# Reading the interface of a helical minibinder

The starting design was an 88-residue minibinder that laid two helices against the helices of its target, the exodeoxyribonuclease 7 small subunit.

Target sequence: MAAEKFEISLKKLEDAVNKLESGELSLEDSLKVFEEGIRHSAVCSRKLTEAQKKVELLLKQKDGSFSREEFLPDNDK

Starting design: MDIERAKKEPKKPLKRLEKVAKRLARRLKKLAEKAEEREEEEEEEEEEEHHHHHHHHHHRNRLRFLIAMLANLFEKLMELEEMMEALD

The two are predicted to dock like this:
Amino acid sequence: MAAEKFEISLKKLEDAVNKLESGELSLEDSLKVFEEGIRHSAVCSRKLTEAQKKVELLLKQKDGSFSREEFLPDNDK
Amino acid sequence: MDIERAKKEPKKPLKRLEKVAKRLARRLKKLAEKAEEREEEEEEEEEEEHHHHHHHHHHRNRLRFLIAMLANLFEKLMELEEMMEALD
């Protein structure tokens, strides 16, 4: 499920890069294409965060040493 | 395709995204250089005042945003790759 939205966003990001690499865009048009493309990178970044949390949970179940109550080392340095 | 395949080879989509992100960073650097040159020219020629269309030529703020977003993406990629290695 999450992989579907990630792949869609990745393809759209690639499309934006292809347009930018064409070398035919004006400065303003290049910024617009980049801005549109970067929105898709934000989606990818959010999906990466979700995947990161799943990996953390798997590591906890596998090892049992990591807790959801994260340790917060105080002012140790 | 399948969820099981995504679990088996999660690094393929990450590697592809990393390659695309590197290409974007190259283009962003080039755009930043071009925008800097254009900004200097426009200040001397008053074309900067030309109008509402030139609002879209405030390139420094737009570039700053793009740089931040891309840097964030790279950070997430590196973090996730590190954690997936620990999972294996």

On binder helix 1, Leu17, Val20, Leu24 and Leu28 covered a nonpolar strip that included target Phe6, Leu10, Leu13, Val17 and Phe34. Helix 2 followed the target from Leu27, past Ile38, to Lys62. Binder Arg16, Arg23 and Arg62 formed salt bridges with target glutamates.

All structures and outcomes here were computed from predicted interfaces, not measured. Each trial applied edits to the best binder so far, called the template, and was judged against it.

## Charged edges and the nonpolar strip

In trial 1, R23I+L31T, predicted affinity was lower. Binder Ile23 still touched target Val17 but lacked arginine's hydrogen bond to Asn18 and salt bridge to Glu21. Binder Thr31 met target Phe34 instead of Leu27 and Ser30. Either change could have been responsible.

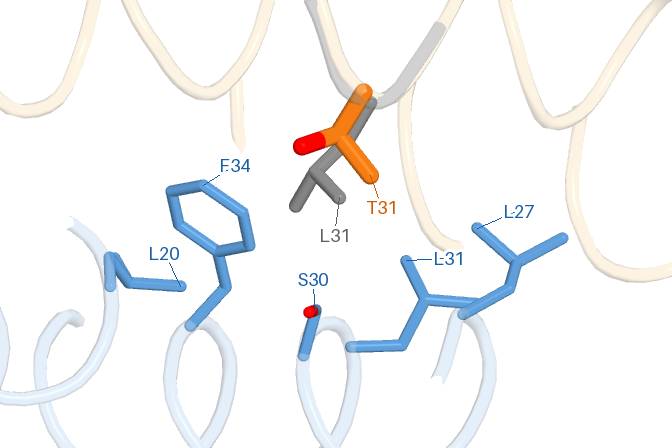
L31T beside target Leu27, Ser30 and Phe34, with the old side chain gray, the new one orange and target residues blue. Each close-up shows one of several predicted models, with close polar atoms joined by dashes; the discussion ignores those that don't recur across predictions.

Trial 2, R16K+L77A, was predicted to be severely damaging. No reliable binding arrangement emerged, so only the old contacts offered clues. Binder Arg16 had touched target Leu10 and paired with Glu14, while binder Leu77 had covered target Leu48, which alanine might not reach.

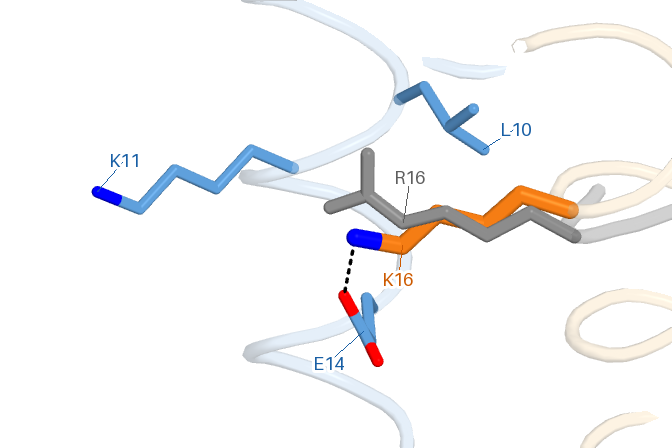
R16K near target Leu10, Lys11 and Glu14.

M69T+L87Y, in trial 3, was predicted to be tolerated, and the template was kept. Binder Thr69 preserved the contact with target Ile38. Binder Tyr87 stayed on target Val55 and Leu59, gaining Glu56 but losing Leu58 and a backbone hydrogen bond to Lys62.

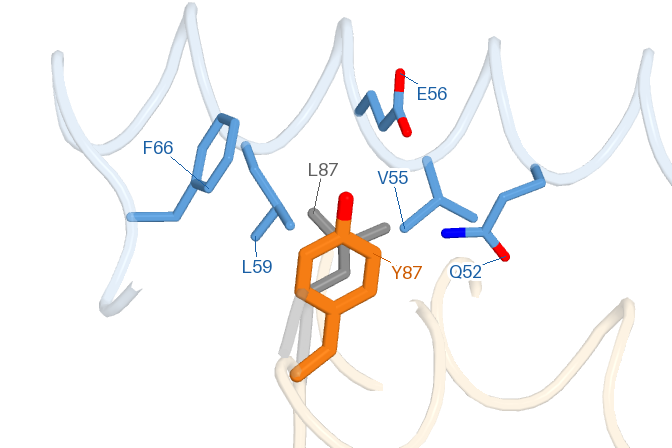
L87Y near target Val55, Glu56 and Leu59, with the old binder laid onto the new pose.

Trial 4, R23K+A35V, left predicted affinity about unchanged and was not adopted. Binder Val35 touched target Leu27, as alanine had. Binder Lys23 retained only target Val17, just like the earlier isoleucine, suggesting that positive charge here might matter more than a particular salt bridge.

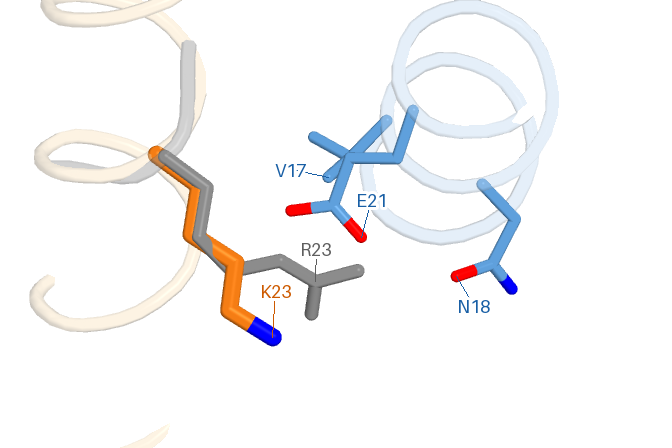
R23K beside target Val17, Asn18 and Glu21.

Predicted affinity was lower with L17M+L63F in trial 5. Binder Met17 kept target Cys44 but exchanged Phe6 and Leu10 for Leu13 and Ser41. Binder Phe63 remained on target Leu31. Both replacements were nonpolar, so shape was the likelier problem.

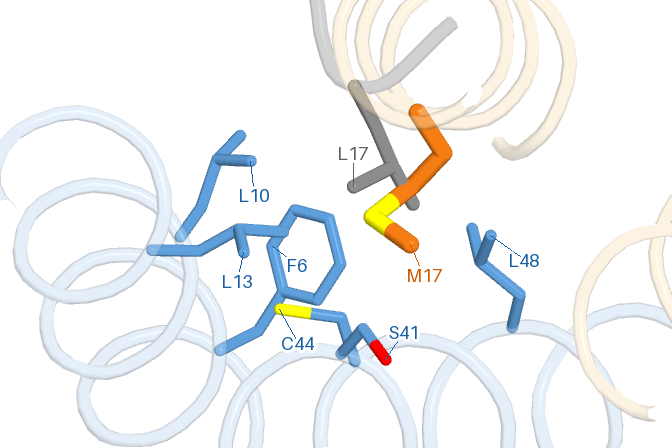
L17M among target Phe6, Leu10, Leu13, Ser41 and Cys44.

Trial 6 combined R16K+V20D, and predicted affinity was far lower. The binder could not be placed with confidence. Its Val20 had rested on target Leu10, Leu13 and Glu14, where aspartate would probably bury a charge beside another acid. R16K had also appeared in trial 2, however, and remained a suspect.

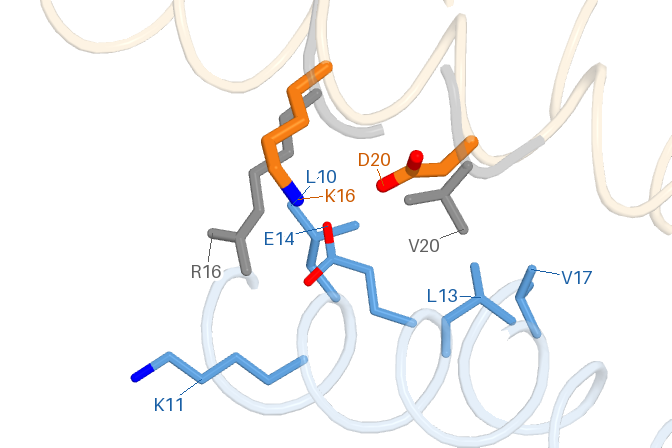
R16K+V20D near target Leu10, Leu13 and Glu14, with the variant laid onto the earlier design's pose.

R16H+R38W was predicted to be damaging in trial 7. Binder His16 kept target Leu10, but a hydrogen bond replaced the salt bridge to Glu14, plausibly a poorer match because histidine is mostly neutral. Binder Trp38 touched target Leu27, as arginine had.

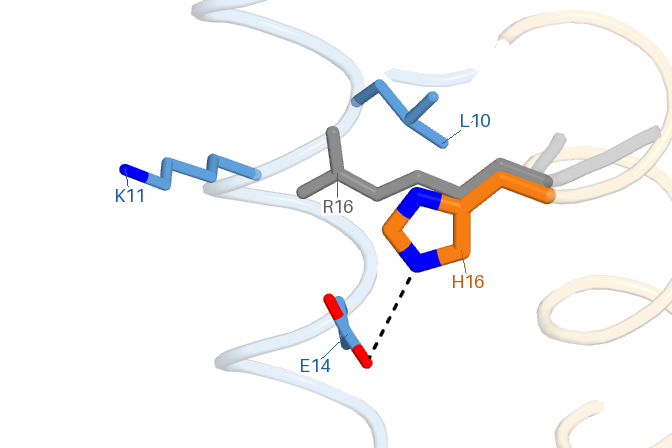
R16H beside target Leu10, Lys11 and Glu14.

## Around target Phe34 and Leu27, and along helix 1

In trial 8, L24Y+L66E gave much lower predicted affinity, with no dependable model of the complex. Binder Leu24 had contacted target Leu13, Val17 and Phe34, and binder Leu66 had contacted target Phe34, Glu35 and Ile38. Tyrosine may have crowded this core, while glutamate would have brought charge into it, next to an acid.

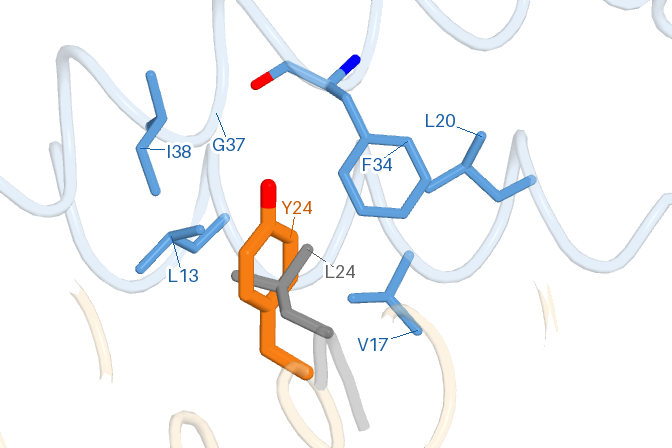
L24Y among target Leu13, Val17, Phe34 and Ile38.

Trial 9, H59L+F65Y, was predicted to be tolerated but was not carried forward. Binder Leu59 lay against target Leu27 and Leu31, as histidine had. Neither aromatic residue at binder position 65 made a lasting contact.

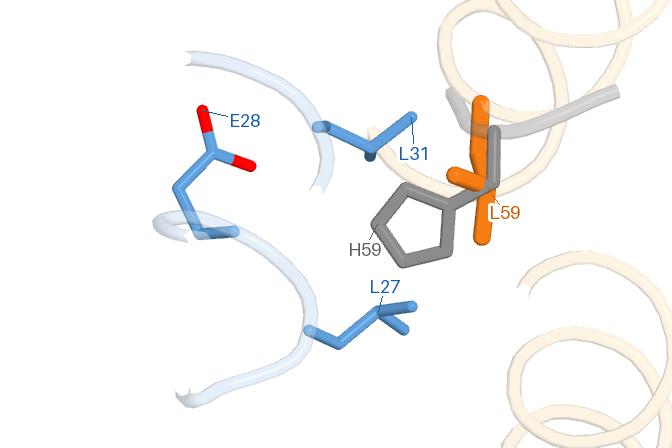
H59L beside target Leu27, Glu28 and Leu31.

Trial 10, P13A+H59Q, was predicted to be advantageous and became the template. Binder Gln59 kept target Leu27 and Leu31 and added a hydrogen bond to Glu28, which leucine's side chain could not offer. Binder Ala13 still touched target Phe6, and removing proline may have steadied helix 1. Neither edit was tested alone.

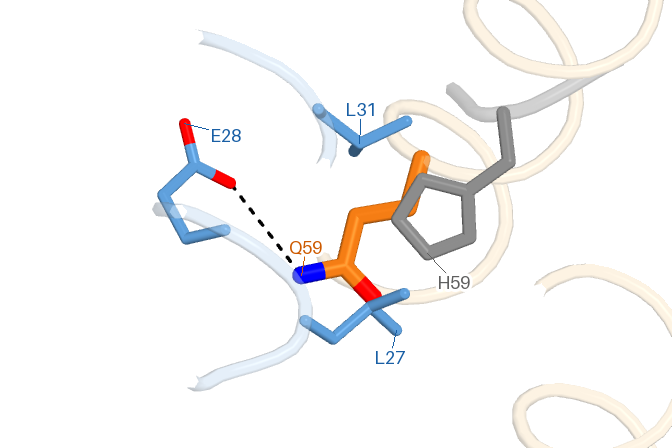
H59Q beside target Leu27, Glu28 and Leu31.

With L17M+R27Y in trial 11, predicted affinity was lower than for the new template, whose contacts differed somewhat from the start. Binder Met17 added target Phe6 to Cys44. Binder Tyr27 hydrogen-bonded to target Ser30 and the Leu20 backbone, but left Glu21 and Phe34. Binder Val20 also lost target Leu10 and Glu14, so lost packing may have outweighed the new bonds.

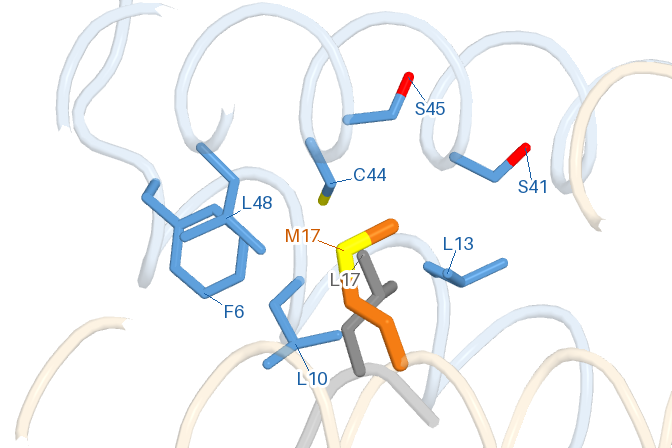
L17M among target Phe6, Leu10, Cys44 and Leu48.

E9Y+L28R, in trial 12, was predicted to be strongly damaging, and the binder shifted on the target. Binder Tyr9 touched target Ala2 and Ala3 instead of Met1. Binder Arg28 found no stable partner where leucine had covered target Phe34, suggesting that charge suited this patch poorly.

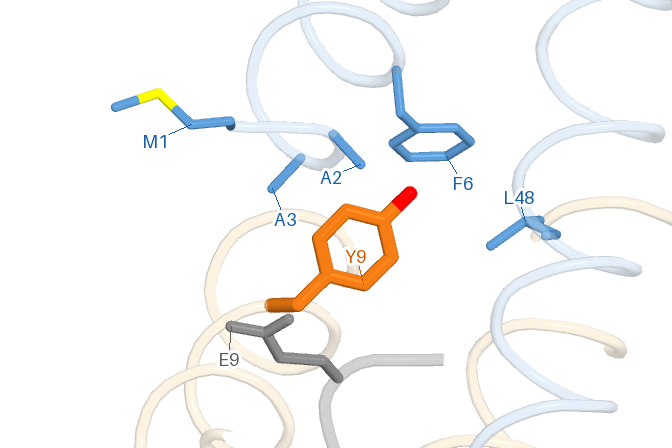
E9Y near target Met1, Ala2 and Ala3.

## The central core and the end of helix 2

Predicted affinity held roughly level in trial 13, L24M+M84R, so the template stood. Binder Met24 kept target Phe34 and traded Val17 for Leu13 and Ile38, as a flexible nonpolar chain might. Binder Arg84 only grazed target Gln52, on which methionine had rested.

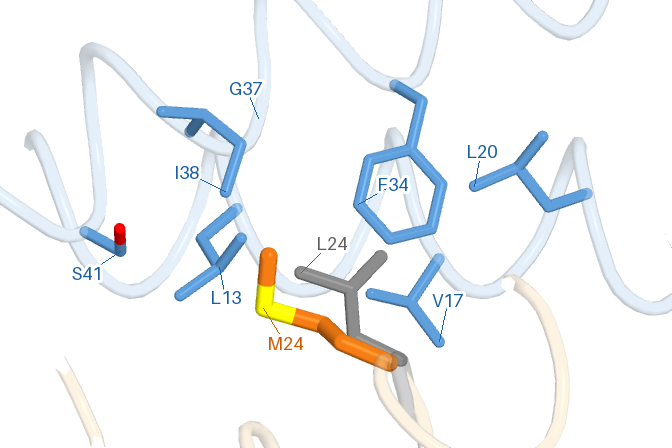
L24M among target Leu13, Val17, Phe34 and Ile38.

For trial 14, L28I+L80F, predicted affinity was lower. Binder Ile28 still met target Phe34, while binder Phe80 kept target Leu48 and Gln52 but lost Thr49. Binder Leu14 also lost target Leu48. Altered branching or ring bulk may have disturbed the fit.

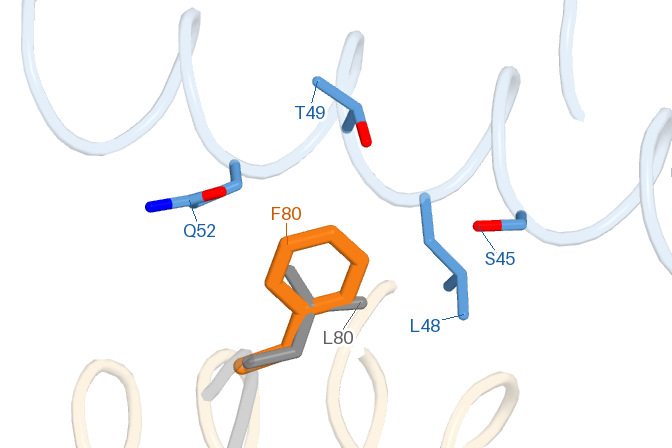
L80F beside target Leu48, Thr49 and Gln52.

## Target Glu21 and the packing of both helices

Trial 15, I3Q+R23M, was predicted to be highly damaging and left the binder's placement uncertain. Binder Ile3 had made no consistent contact, whereas binder Arg23 had engaged target Val17, Asn18 and Glu21. A need for positive charge at position 23 would fit the isoleucine, lysine and methionine results, although each came with another edit.

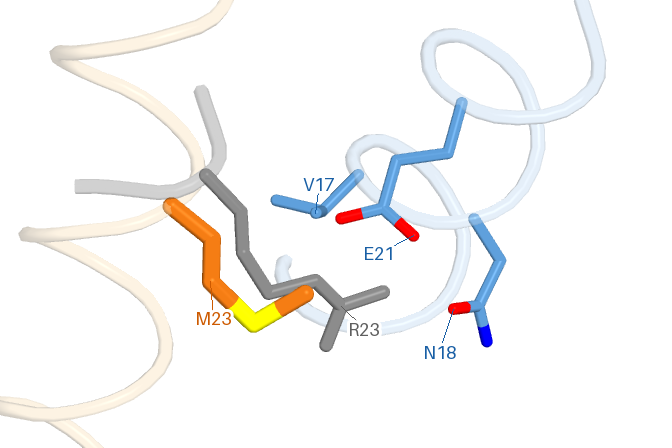
R23M beside target Val17, Asn18 and Glu21.

In trial 16, L28M+L70M was predicted to be tolerated, without replacing the template. Like the leucines before them, binder Met28 leaned on target Phe34 and binder Met70 just brushed target Ile38.

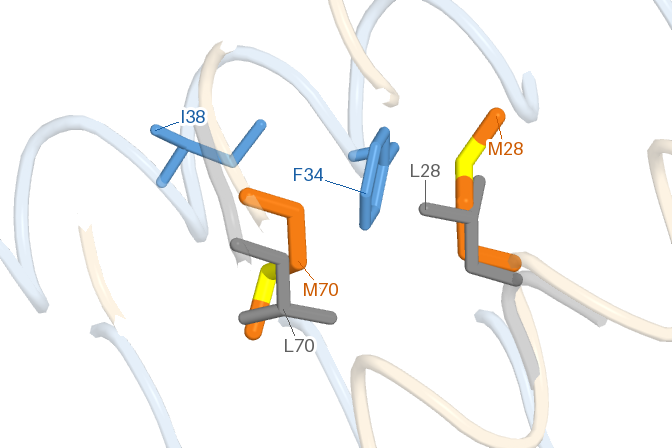
L28M+L70M near target Phe34 and Ile38.

L70F+L87K lowered predicted affinity in trial 17. Binder Phe70 made fuller contact with target Ile38, while binder Lys87 moved from target Leu59 to Glu56 without forming a salt bridge. Binder Arg62 also lost its bridge to target Glu28. These losses may have outweighed the added packing.

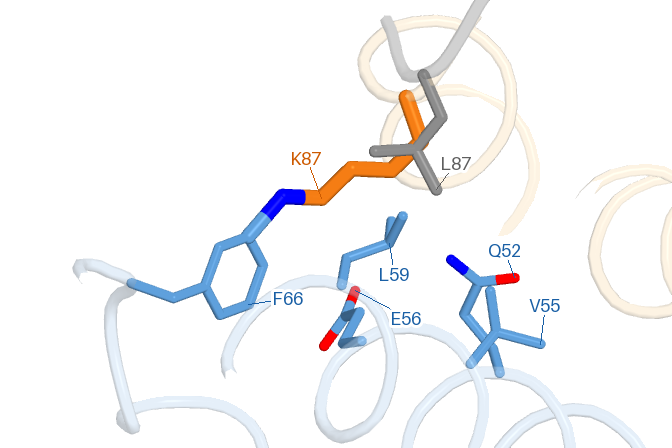
L87K near target Val55, Glu56 and Leu59.

Predicted affinity was far lower in trial 18, L17A+L31W, and the binder changed position. Its Ala17 touched target Phe6 and Leu10 instead of Cys44. Binder Trp31 kept target Leu27 and Phe34, traded Ser30 for Leu31, and hydrogen-bonded to the Leu27 backbone. Shrinking one side chain while enlarging another may have tilted helix 1.

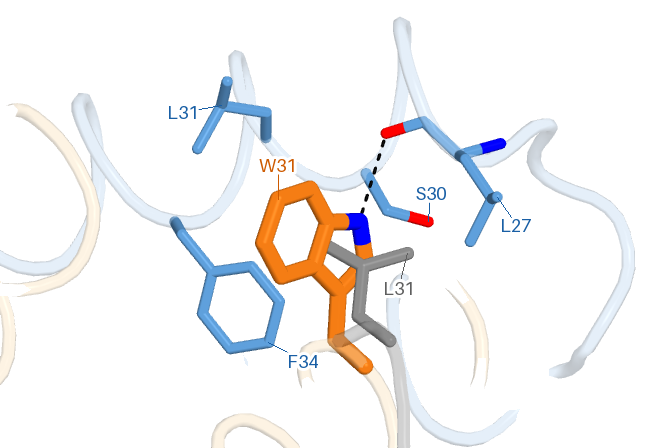
L31W among target Leu27, Ser30, Leu31 and Phe34.

With R27L+A35V in trial 19, predicted affinity was higher, and both edits were kept. Binder Leu27 retained target Leu20 and Glu21 and exchanged Phe34 for Val17. Binder Val35 stayed on target Leu27, and binder Leu24 gained target Leu13. Better nonpolar packing was a plausible cause. A35V had brought no gain in trial 4, but the different partner edit and template prevented assigning credit to R27L alone.

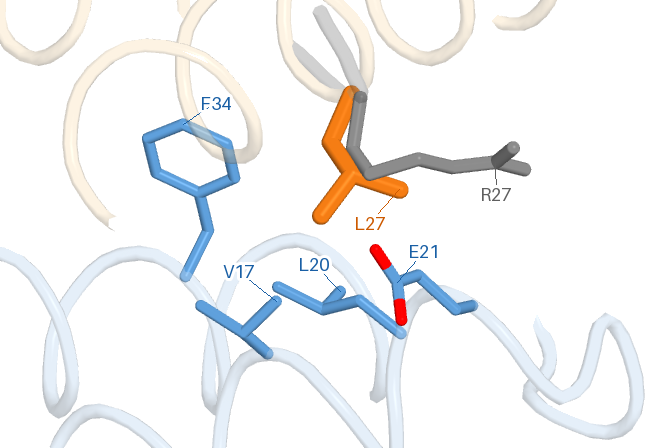
R27L among target Val17, Leu20, Glu21 and Phe34.

## The interface as a whole

The best design carried P13A+R27L+A35V+H59Q. Its predicted affinity was far higher than the starting design's, and its interface was modelled confidently. The hydrogen bond from binder Gln59 to target Glu28 was absent from this model, a reason for caution about its importance.

Final design: MDIERAKKEPKKALKRLEKVAKRLARLLKKLAEKVEEREEEEEEEEEEEHHHHHHHHHQRNRLRFLIAMLANLFEKLMELEEMMEALD

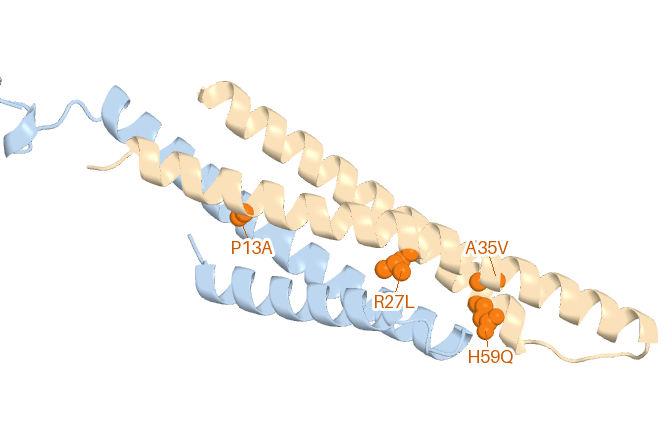
The whole final complex, with the target pale blue, the binder pale orange and side chains that differ from the start as orange spheres.

The predictions favored a binder core of medium-sized nonpolar side chains. Binder Leu17, Val20, Leu24, Leu27, Leu28, Leu31 and Leu66 covered the surface around target Leu13, Val17, Phe34, Ile38 and Cys44, and binder Leu80 extended the packing to target Leu48. Methionine was tolerated at binder positions 24, 28 and 70, and tyrosine at 87.

Around that core, the predictions favored binder Arg16, Arg23 and Arg62 facing target glutamates, with lysine tolerated at 23. They also favored helix-friendly Ala13 together with polar Gln59, and compact Val35 together with Leu27, all on the binder.

The changes they argued against, always as part of paired edits, were charge at binder positions 20, 28 or 66, large rings at 24, 27, 31 or 80, a neutral residue at 23, and the tested replacements of Arg16 or Leu17. In these models, extra contacts alone did not ensure a gain, and the target appeared to prefer a well-fitted nonpolar face edged with positive charge.